Swapping residues in a nanobody against an archaeal zinc ribbon protein

The target was a putative zinc ribbon domain-containing protein from Archaea.

Target sequence: MVDCESCGMPMEKLGDFGGGKMENRFCVHCCDGEGNLKSREEVRSGMARFMMSPEGETMLGRKIESIEEAEKLAEAHMSNMPAWKD

Starting nanobody, numbered sequentially along the chain: QVQLVESGGGLVQTGDSLRLSCAASGRTSSIRLMGWFRQAPGKERELVAAILKLFSMEYYADFAKGRFTISRDNAKNMLYLRMSSLKPEDTAVYYCAASRENRYSSNPEDYDYWGQGTQVTVSS

Folding the sequences together gives this model.
Amino acid sequence: MVDCESCGMPMEKLGDFGGGKMENRFCVHCCDGEGNLKSREEVRSGMARFMMSPEGETMLGRKIESIEEAEKLAEAHMSNMPAWKD
Amino acid sequence: QVQLVESGGGLVQTGDSLRLSCAASGRTSSIRLMGWFRQAPGKERELVAAILKLFSMEYYADFAKGRFTISRDNAKNMLYLRMSSLKPEDTAVYYCAASRENRYSSNPEDYDYWGQGTQVTVSS
């Protein structure tokens, strides 16, 4: 199990990897259908929506109630990720 | 496996500050959640603060908010708890704990690894 270098989510099964390719450094949620990394803005928006989802609430143990808060947390997290910190 | 070793406890006076450290060793890459718990005599262990690796989300018990700060140094595999404005009711054994689950929990039963504990005593 390794972590997505764009968003930090763990990847274990083949379907977790972008493009279904175990060598991909990025997960399916951060990639387009060909396994290529999406834009920074697209990843941030998707991450923020995940945080507000029922799945995100369960993982985080709290409900994030505003998209503005979620996007701020997503941007702060991404600025430390290998894909985005340069 | 993962081993956790706390340090930094001691006897201090009301109003003092203290920093606890927790050194993690072993398969530390498997750790997703780390936290500090405390246990006073005759009471159950309770969460003080936790940090979830994903999103670097920090969690604090109500009694800790505004006084305690959790932090993590991934390069050194260290977890810290800076405690300020200490009160006699903060007297307890403080434990470092870690979980492999990618999910926040305040329940001690959800943590896989535990340190031996370090005593913090706050006198009047």

All structures and effects on binding here came from computational predictions, and none was measured.

The short version for Tyr104Val, in the binder's CDR3, was likely worse binding than the starting design. Valine kept the backbone-to-backbone hydrogen bond with target Met59 and added contacts with target Leu60 and Gly61. However, binder Tyr59 lost both its hydrogen bond and its packing with target Leu60. A beta-branched residue in place of the ring may have disturbed the neighbouring fit. The starting design remained the baseline.

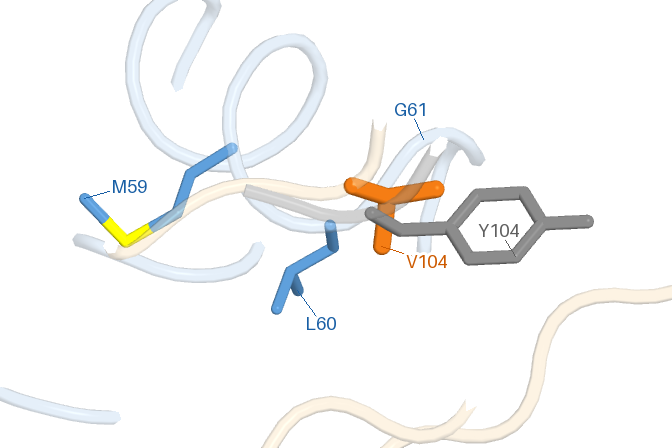
Tyr104Val, with the old side chain in gray, the new one in orange, and target Met59, Leu60 and Gly61 in blue. Only one of the repeated predictions is pictured each time, with dashes for its possible hydrogen bonds; the text follows the consensus of the predictions, so the two can differ.

The Ser56Asn mutant, in CDR2, showed essentially no change in predicted affinity. Serine had no consistent partner, and asparagine only grazed target His77, while binder Phe55 picked up target Phe50. Trading small polar residues at the rim probably mattered little, and serine stayed.

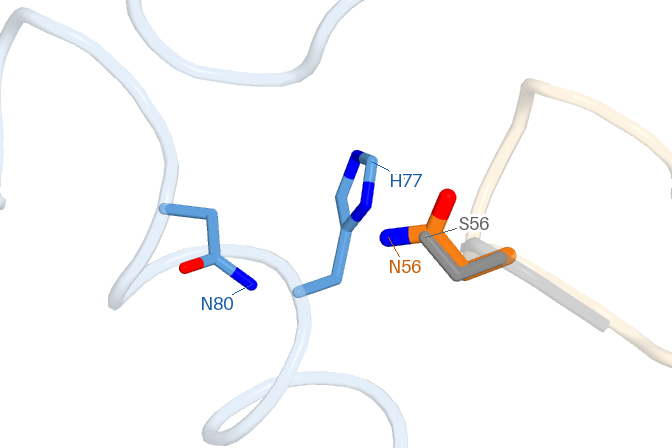
Ser56Asn beside target His77 and Asn80.

For Tyr59Asn, also in CDR2, the computed call was improved binding relative to the baseline. Asparagine preserved the hydrogen bond to the backbone of target Leu60 but gave up the ring's packing there. Binder Leu52 now settled against target Met59 and Leu60, and binder Met57 traded target Leu73 for Leu60. The smaller amide plausibly did the polar job while making room for its hydrophobic neighbours. This mutant became the baseline.

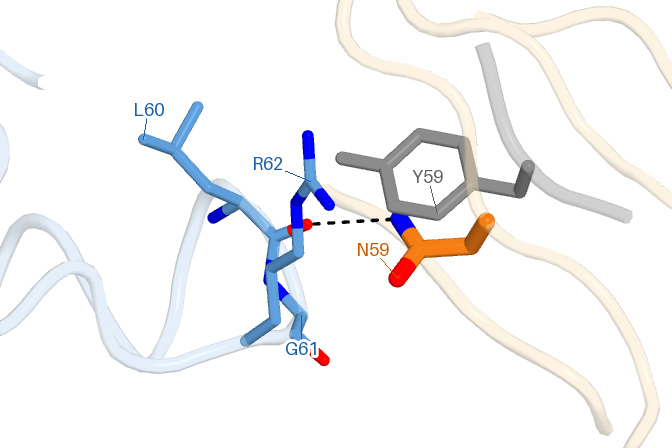
Tyr59Asn with target Leu60, Gly61 and Arg62.

In the predictions, Arg32Tyr in CDR1 appeared to boost binding. Arginine had formed a salt bridge with target Asp3 and rested against Pro10. Tyrosine hydrogen-bonded to that aspartate instead and lay against target Met1, Asp3 and Pro10. A rigid ring tipped with a hydroxyl seemed well suited to a patch combining a proline with a carboxylate. The swap was carried forward.

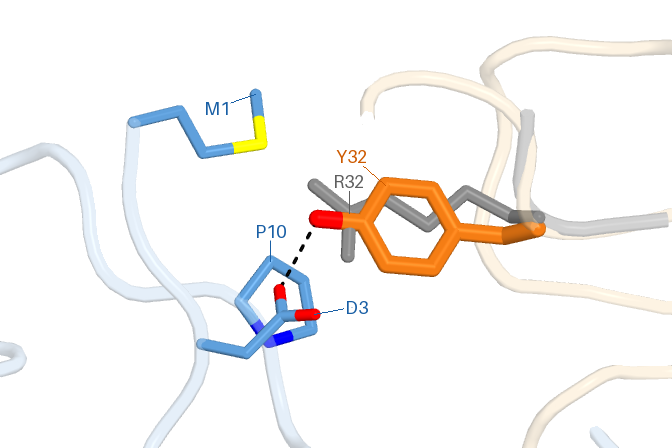
Arg32Tyr with target Met1, Asp3 and Pro10.

The Tyr104Phe swap was expected to leave the nanobody an equally good binder. Both residues made the backbone hydrogen bond with target Met59 and touched Gly61, so the hydroxyl looked dispensable here. The baseline kept tyrosine.

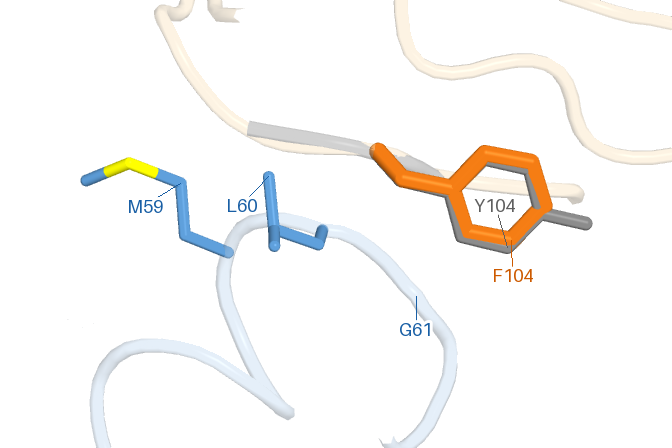
Tyr104Phe near target Met59, Leu60 and Gly61.

With Asn102Gly in CDR3, the binder was predicted to hold the target less tightly. Asparagine had leaned on target Pro10, whereas glycine only skimmed Pro10 and Met59. New contacts from binder Leu54 and Phe55 apparently did not compensate. Lost packing and a floppier loop were both plausible costs, and the swap was dropped.

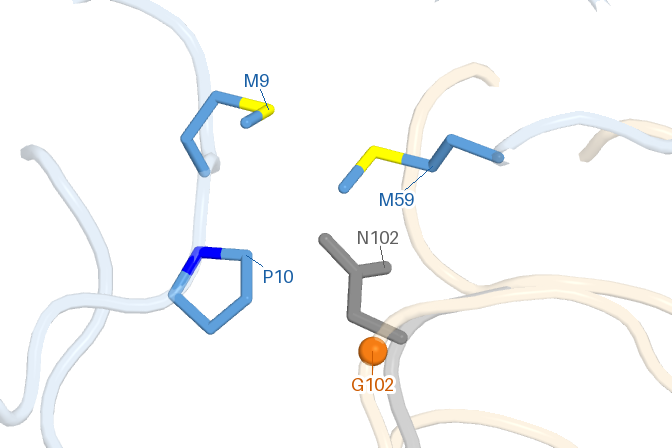
Asn102Gly with target Met9, Pro10 and Met59.

For Met57Gly in CDR2, the short answer was a prediction of worse binding. Methionine had stretched across target Leu60 and Arg62, but glycine hardly reached Leu60. Binder Asn102 also lost target Pro10, although binder Leu54 and Phe55 gained contacts. The long nonpolar chain probably supplied useful surface burial, and methionine stayed.

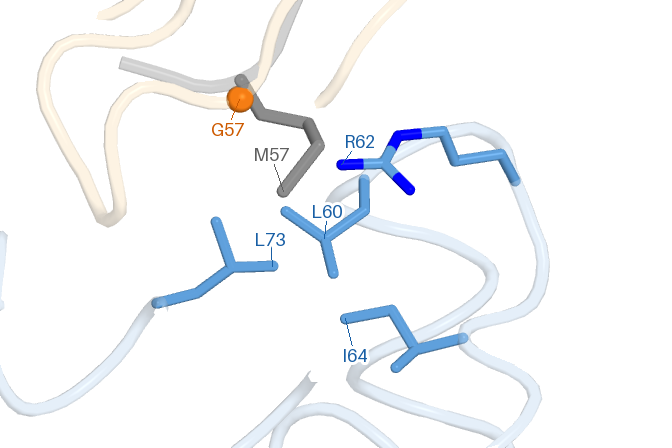
Met57Gly with target Leu60, Arg62, Ile64 and Leu73.

Modelled against the target, Asn102Met gave a gain in affinity. Methionine retained the contact with target Pro10 and extended it to Met9. Elsewhere, binder Leu54 gained target His77 and binder Tyr104 gained target Leu60. A flexible hydrophobic chain likely matched this methionine and proline surface better than a short amide. The baseline now carried Arg32Tyr, Tyr59Asn and Asn102Met.

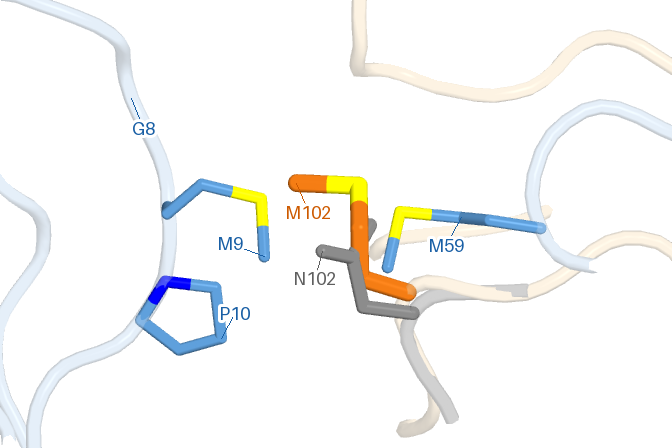
Asn102Met with target Gly8, Met9, Pro10 and Met59.

The computed call on Leu52Thr, in CDR2, was weakened binding relative to that baseline. Leucine had sat against target Met59 and Leu60, and threonine merely brushed them. Binder Leu54 and Phe55 picked up target Met59, but a shorter, more polar residue still seemed a poor cover for this greasy helical patch. Leucine was kept.

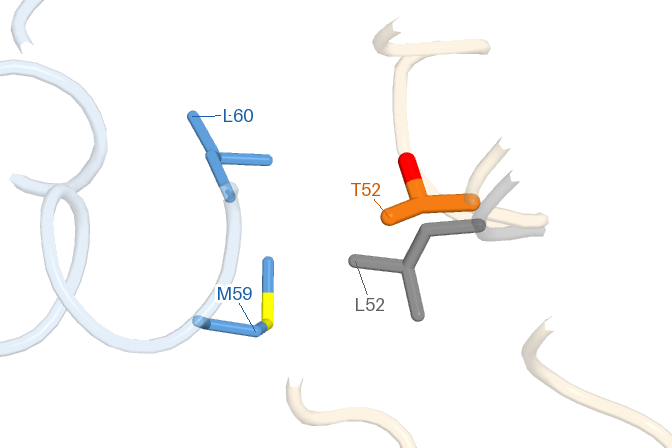
Leu52Thr beside target Met59 and Leu60.

In the modelling, Met102Arg appeared to compromise binding severely. Arginine held on to target Pro10 but lost Met9, and the contacts of binder Leu54 with target His77 and binder Tyr104 with target Leu60 disappeared. That undid the contacts methionine had brought, and placing a charge against a nonpolar surface probably added a desolvation penalty. Methionine remained.

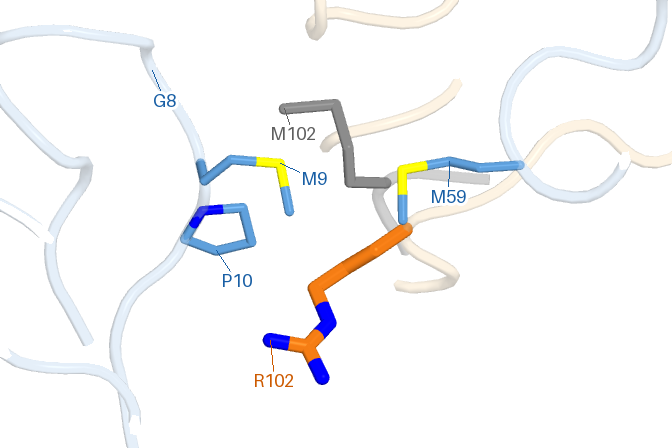
Met102Arg with target Gly8, Met9, Pro10 and Met59.

Leu52Val was expected to make the nanobody a weaker binder. Valine kept target Leu60 but no longer reached Met59, and gains elsewhere, including binder Met102 meeting target Met59, did not rescue it. Since valine is also nonpolar, this suggested that the position needed leucine's length as well as its hydrophobicity. The baseline was unchanged.

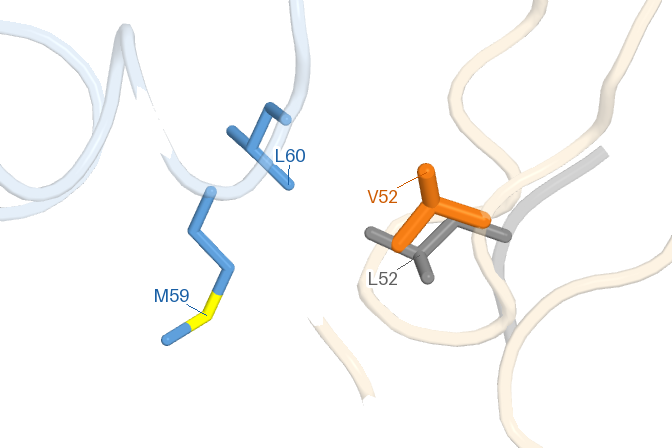
Leu52Val beside target Met59 and Leu60.

With Lys53Arg in CDR2, the nanobody was predicted to bind much as before. Either side chain formed a salt bridge with target Asp3, so the shape of the positive group seemed unimportant. Lysine stayed.

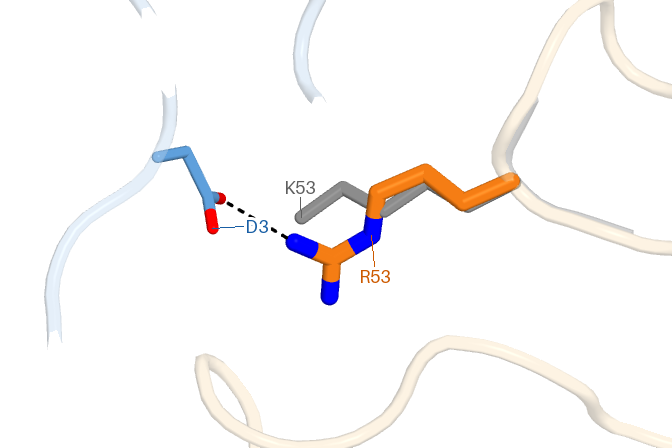
Lys53Arg with target Asp3.

The short version for Tyr32Phe was far worse predicted binding. Phenylalanine still lay on target Pro10, but both the hydrogen bond and the packing with target Asp3 vanished. These residues differ only by a hydroxyl, making this strong evidence that its bond to the aspartate underpinned tyrosine's advantage. The swap was discarded.

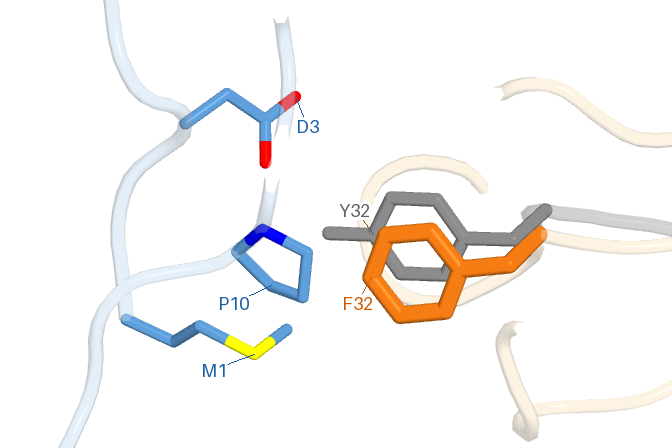
Tyr32Phe with target Met1, Asp3 and Pro10.

The Glu58Thr mutant, in CDR2, came out with about the same computed affinity. Both residues made only glancing contact with target Arg62. Glutamate had formed no salt bridge despite the nearby positive charge, so there was presumably little to lose. The baseline kept glutamate.

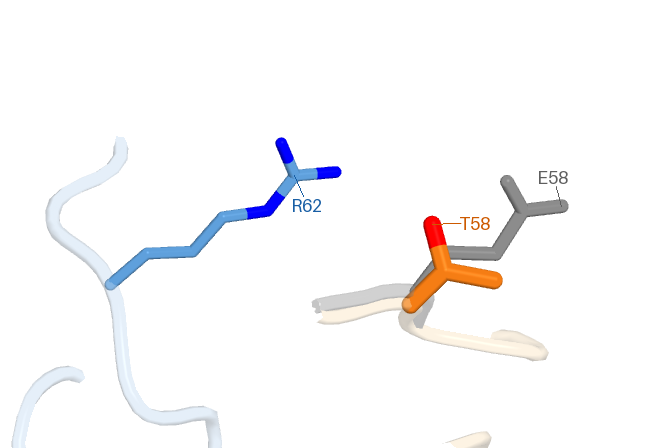
Glu58Thr with target Arg62.

For Leu54Glu in CDR2, the prediction was greatly weakened binding relative to the baseline. Glutamate kept leucine's contacts with target Met9 and His77, added Met59, and even hydrogen-bonded to His77. Meanwhile, binder Phe55 lost its backbone hydrogen bond to that histidine, and binder Tyr104 lost target Leu60. Burying a carboxylate among methionines and displacing an existing bond likely cost much more than the new contacts returned. Leucine stayed.

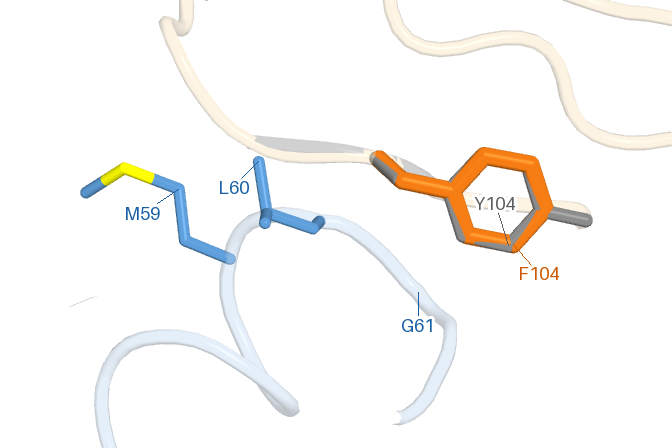
Tyr104Phe near target Met59, Leu60 and Gly61.



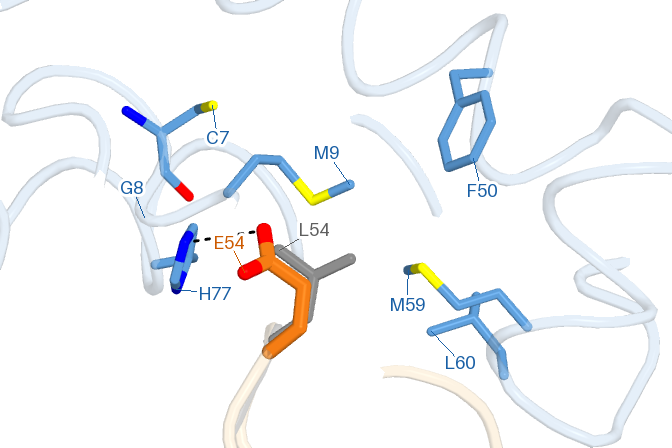
Leu54Glu among target residues including Met9, Phe50, Met59, Leu60 and His77.

Just before that mutant, Tyr104Phe had been tried again on the same baseline, and in the predictions it once more appeared neutral. Phenylalanine kept the backbone bond with target Met59 and the contact with Gly61, losing only Leu60. The ring alone seemed sufficient, and tyrosine was retained.

The Tyr32Leu swap was expected to leave a weaker binder. Leucine touched target Pro10 but could not hydrogen-bond to Asp3, and binder Leu54, Met102 and Tyr104 lost target His77, Pro10 and Leu60, respectively. This again pointed to the hydroxyl, although the contacts did not explain why leucine suffered less than phenylalanine. Tyrosine stayed.

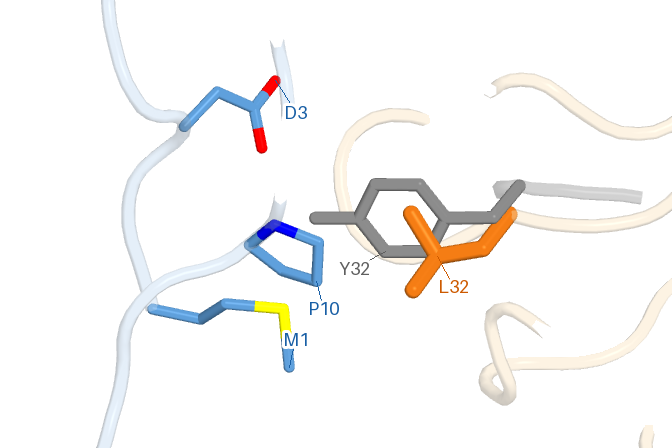
Tyr32Leu with target Met1, Asp3 and Pro10.

With Tyr104Gly, the nanobody was predicted to bind less tightly. The backbone hydrogen bond with target Met59 survived, but the contacts with target Leu60 and Gly61 went, and binder Leu52 lost target Met59. Taken with the valine and phenylalanine mutants, this suggested that an aromatic ring helped organize the surrounding interface. The swap was not kept.

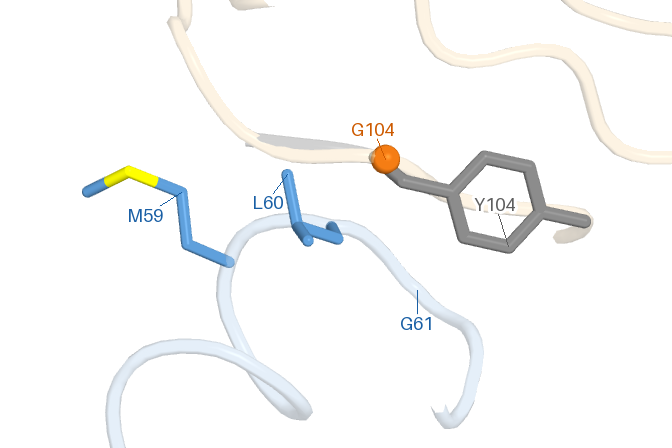
Tyr104Gly near target Met59, Leu60 and Gly61.

The best design overall combined Arg32Tyr, Tyr59Asn and Asn102Met. Its predicted binding was far better than that of the starting nanobody, and its interface was modelled with confidence.

Final sequence: QVQLVESGGGLVQTGDSLRLSCAASGRTSSIYLMGWFRQAPGKERELVAAILKLFSMENYADFAKGRFTISRDNAKNMLYLRMSSLKPEDTAVYYCAASREMRYSSNPEDYDYWGQGTQVTVSS

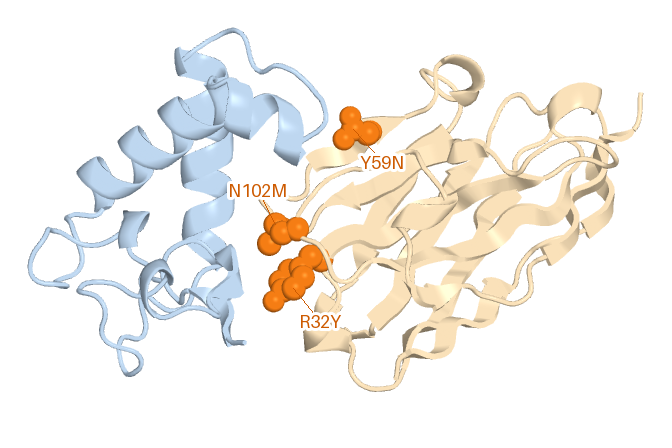
The whole final complex, with the target in pale blue, the binder in pale orange, and side chains that differ from the start as orange spheres.

Overall, the predictions favored a hydrophobic centre with a few well-placed polar groups. Binder Leu52 and Met57 covered the target's Met59, Leu60 and Arg62 region, binder Leu54 bridged target Met9 and His77, and binder Met102 lay over target Met9 and Pro10. Binder Phe55, which was never swapped, nestled among target Met47, Met51, Leu60, Ala74 and His77. On the polar side, the predictions favored tyrosine at binder position 32 and accepted lysine or arginine at 53, all facing target Asp3. They preferred a compact asparagine at binder position 59 for bonding to the target backbone, and either tyrosine or phenylalanine at 104, while 56 and 58 were indifferent to the swaps tried. The things to avoid in the binder were shortening 52 or 57, putting glycine at 102, removing the ring at 104 and, above all, losing the hydroxyl at 32 or introducing glutamate at 54 or arginine at 102.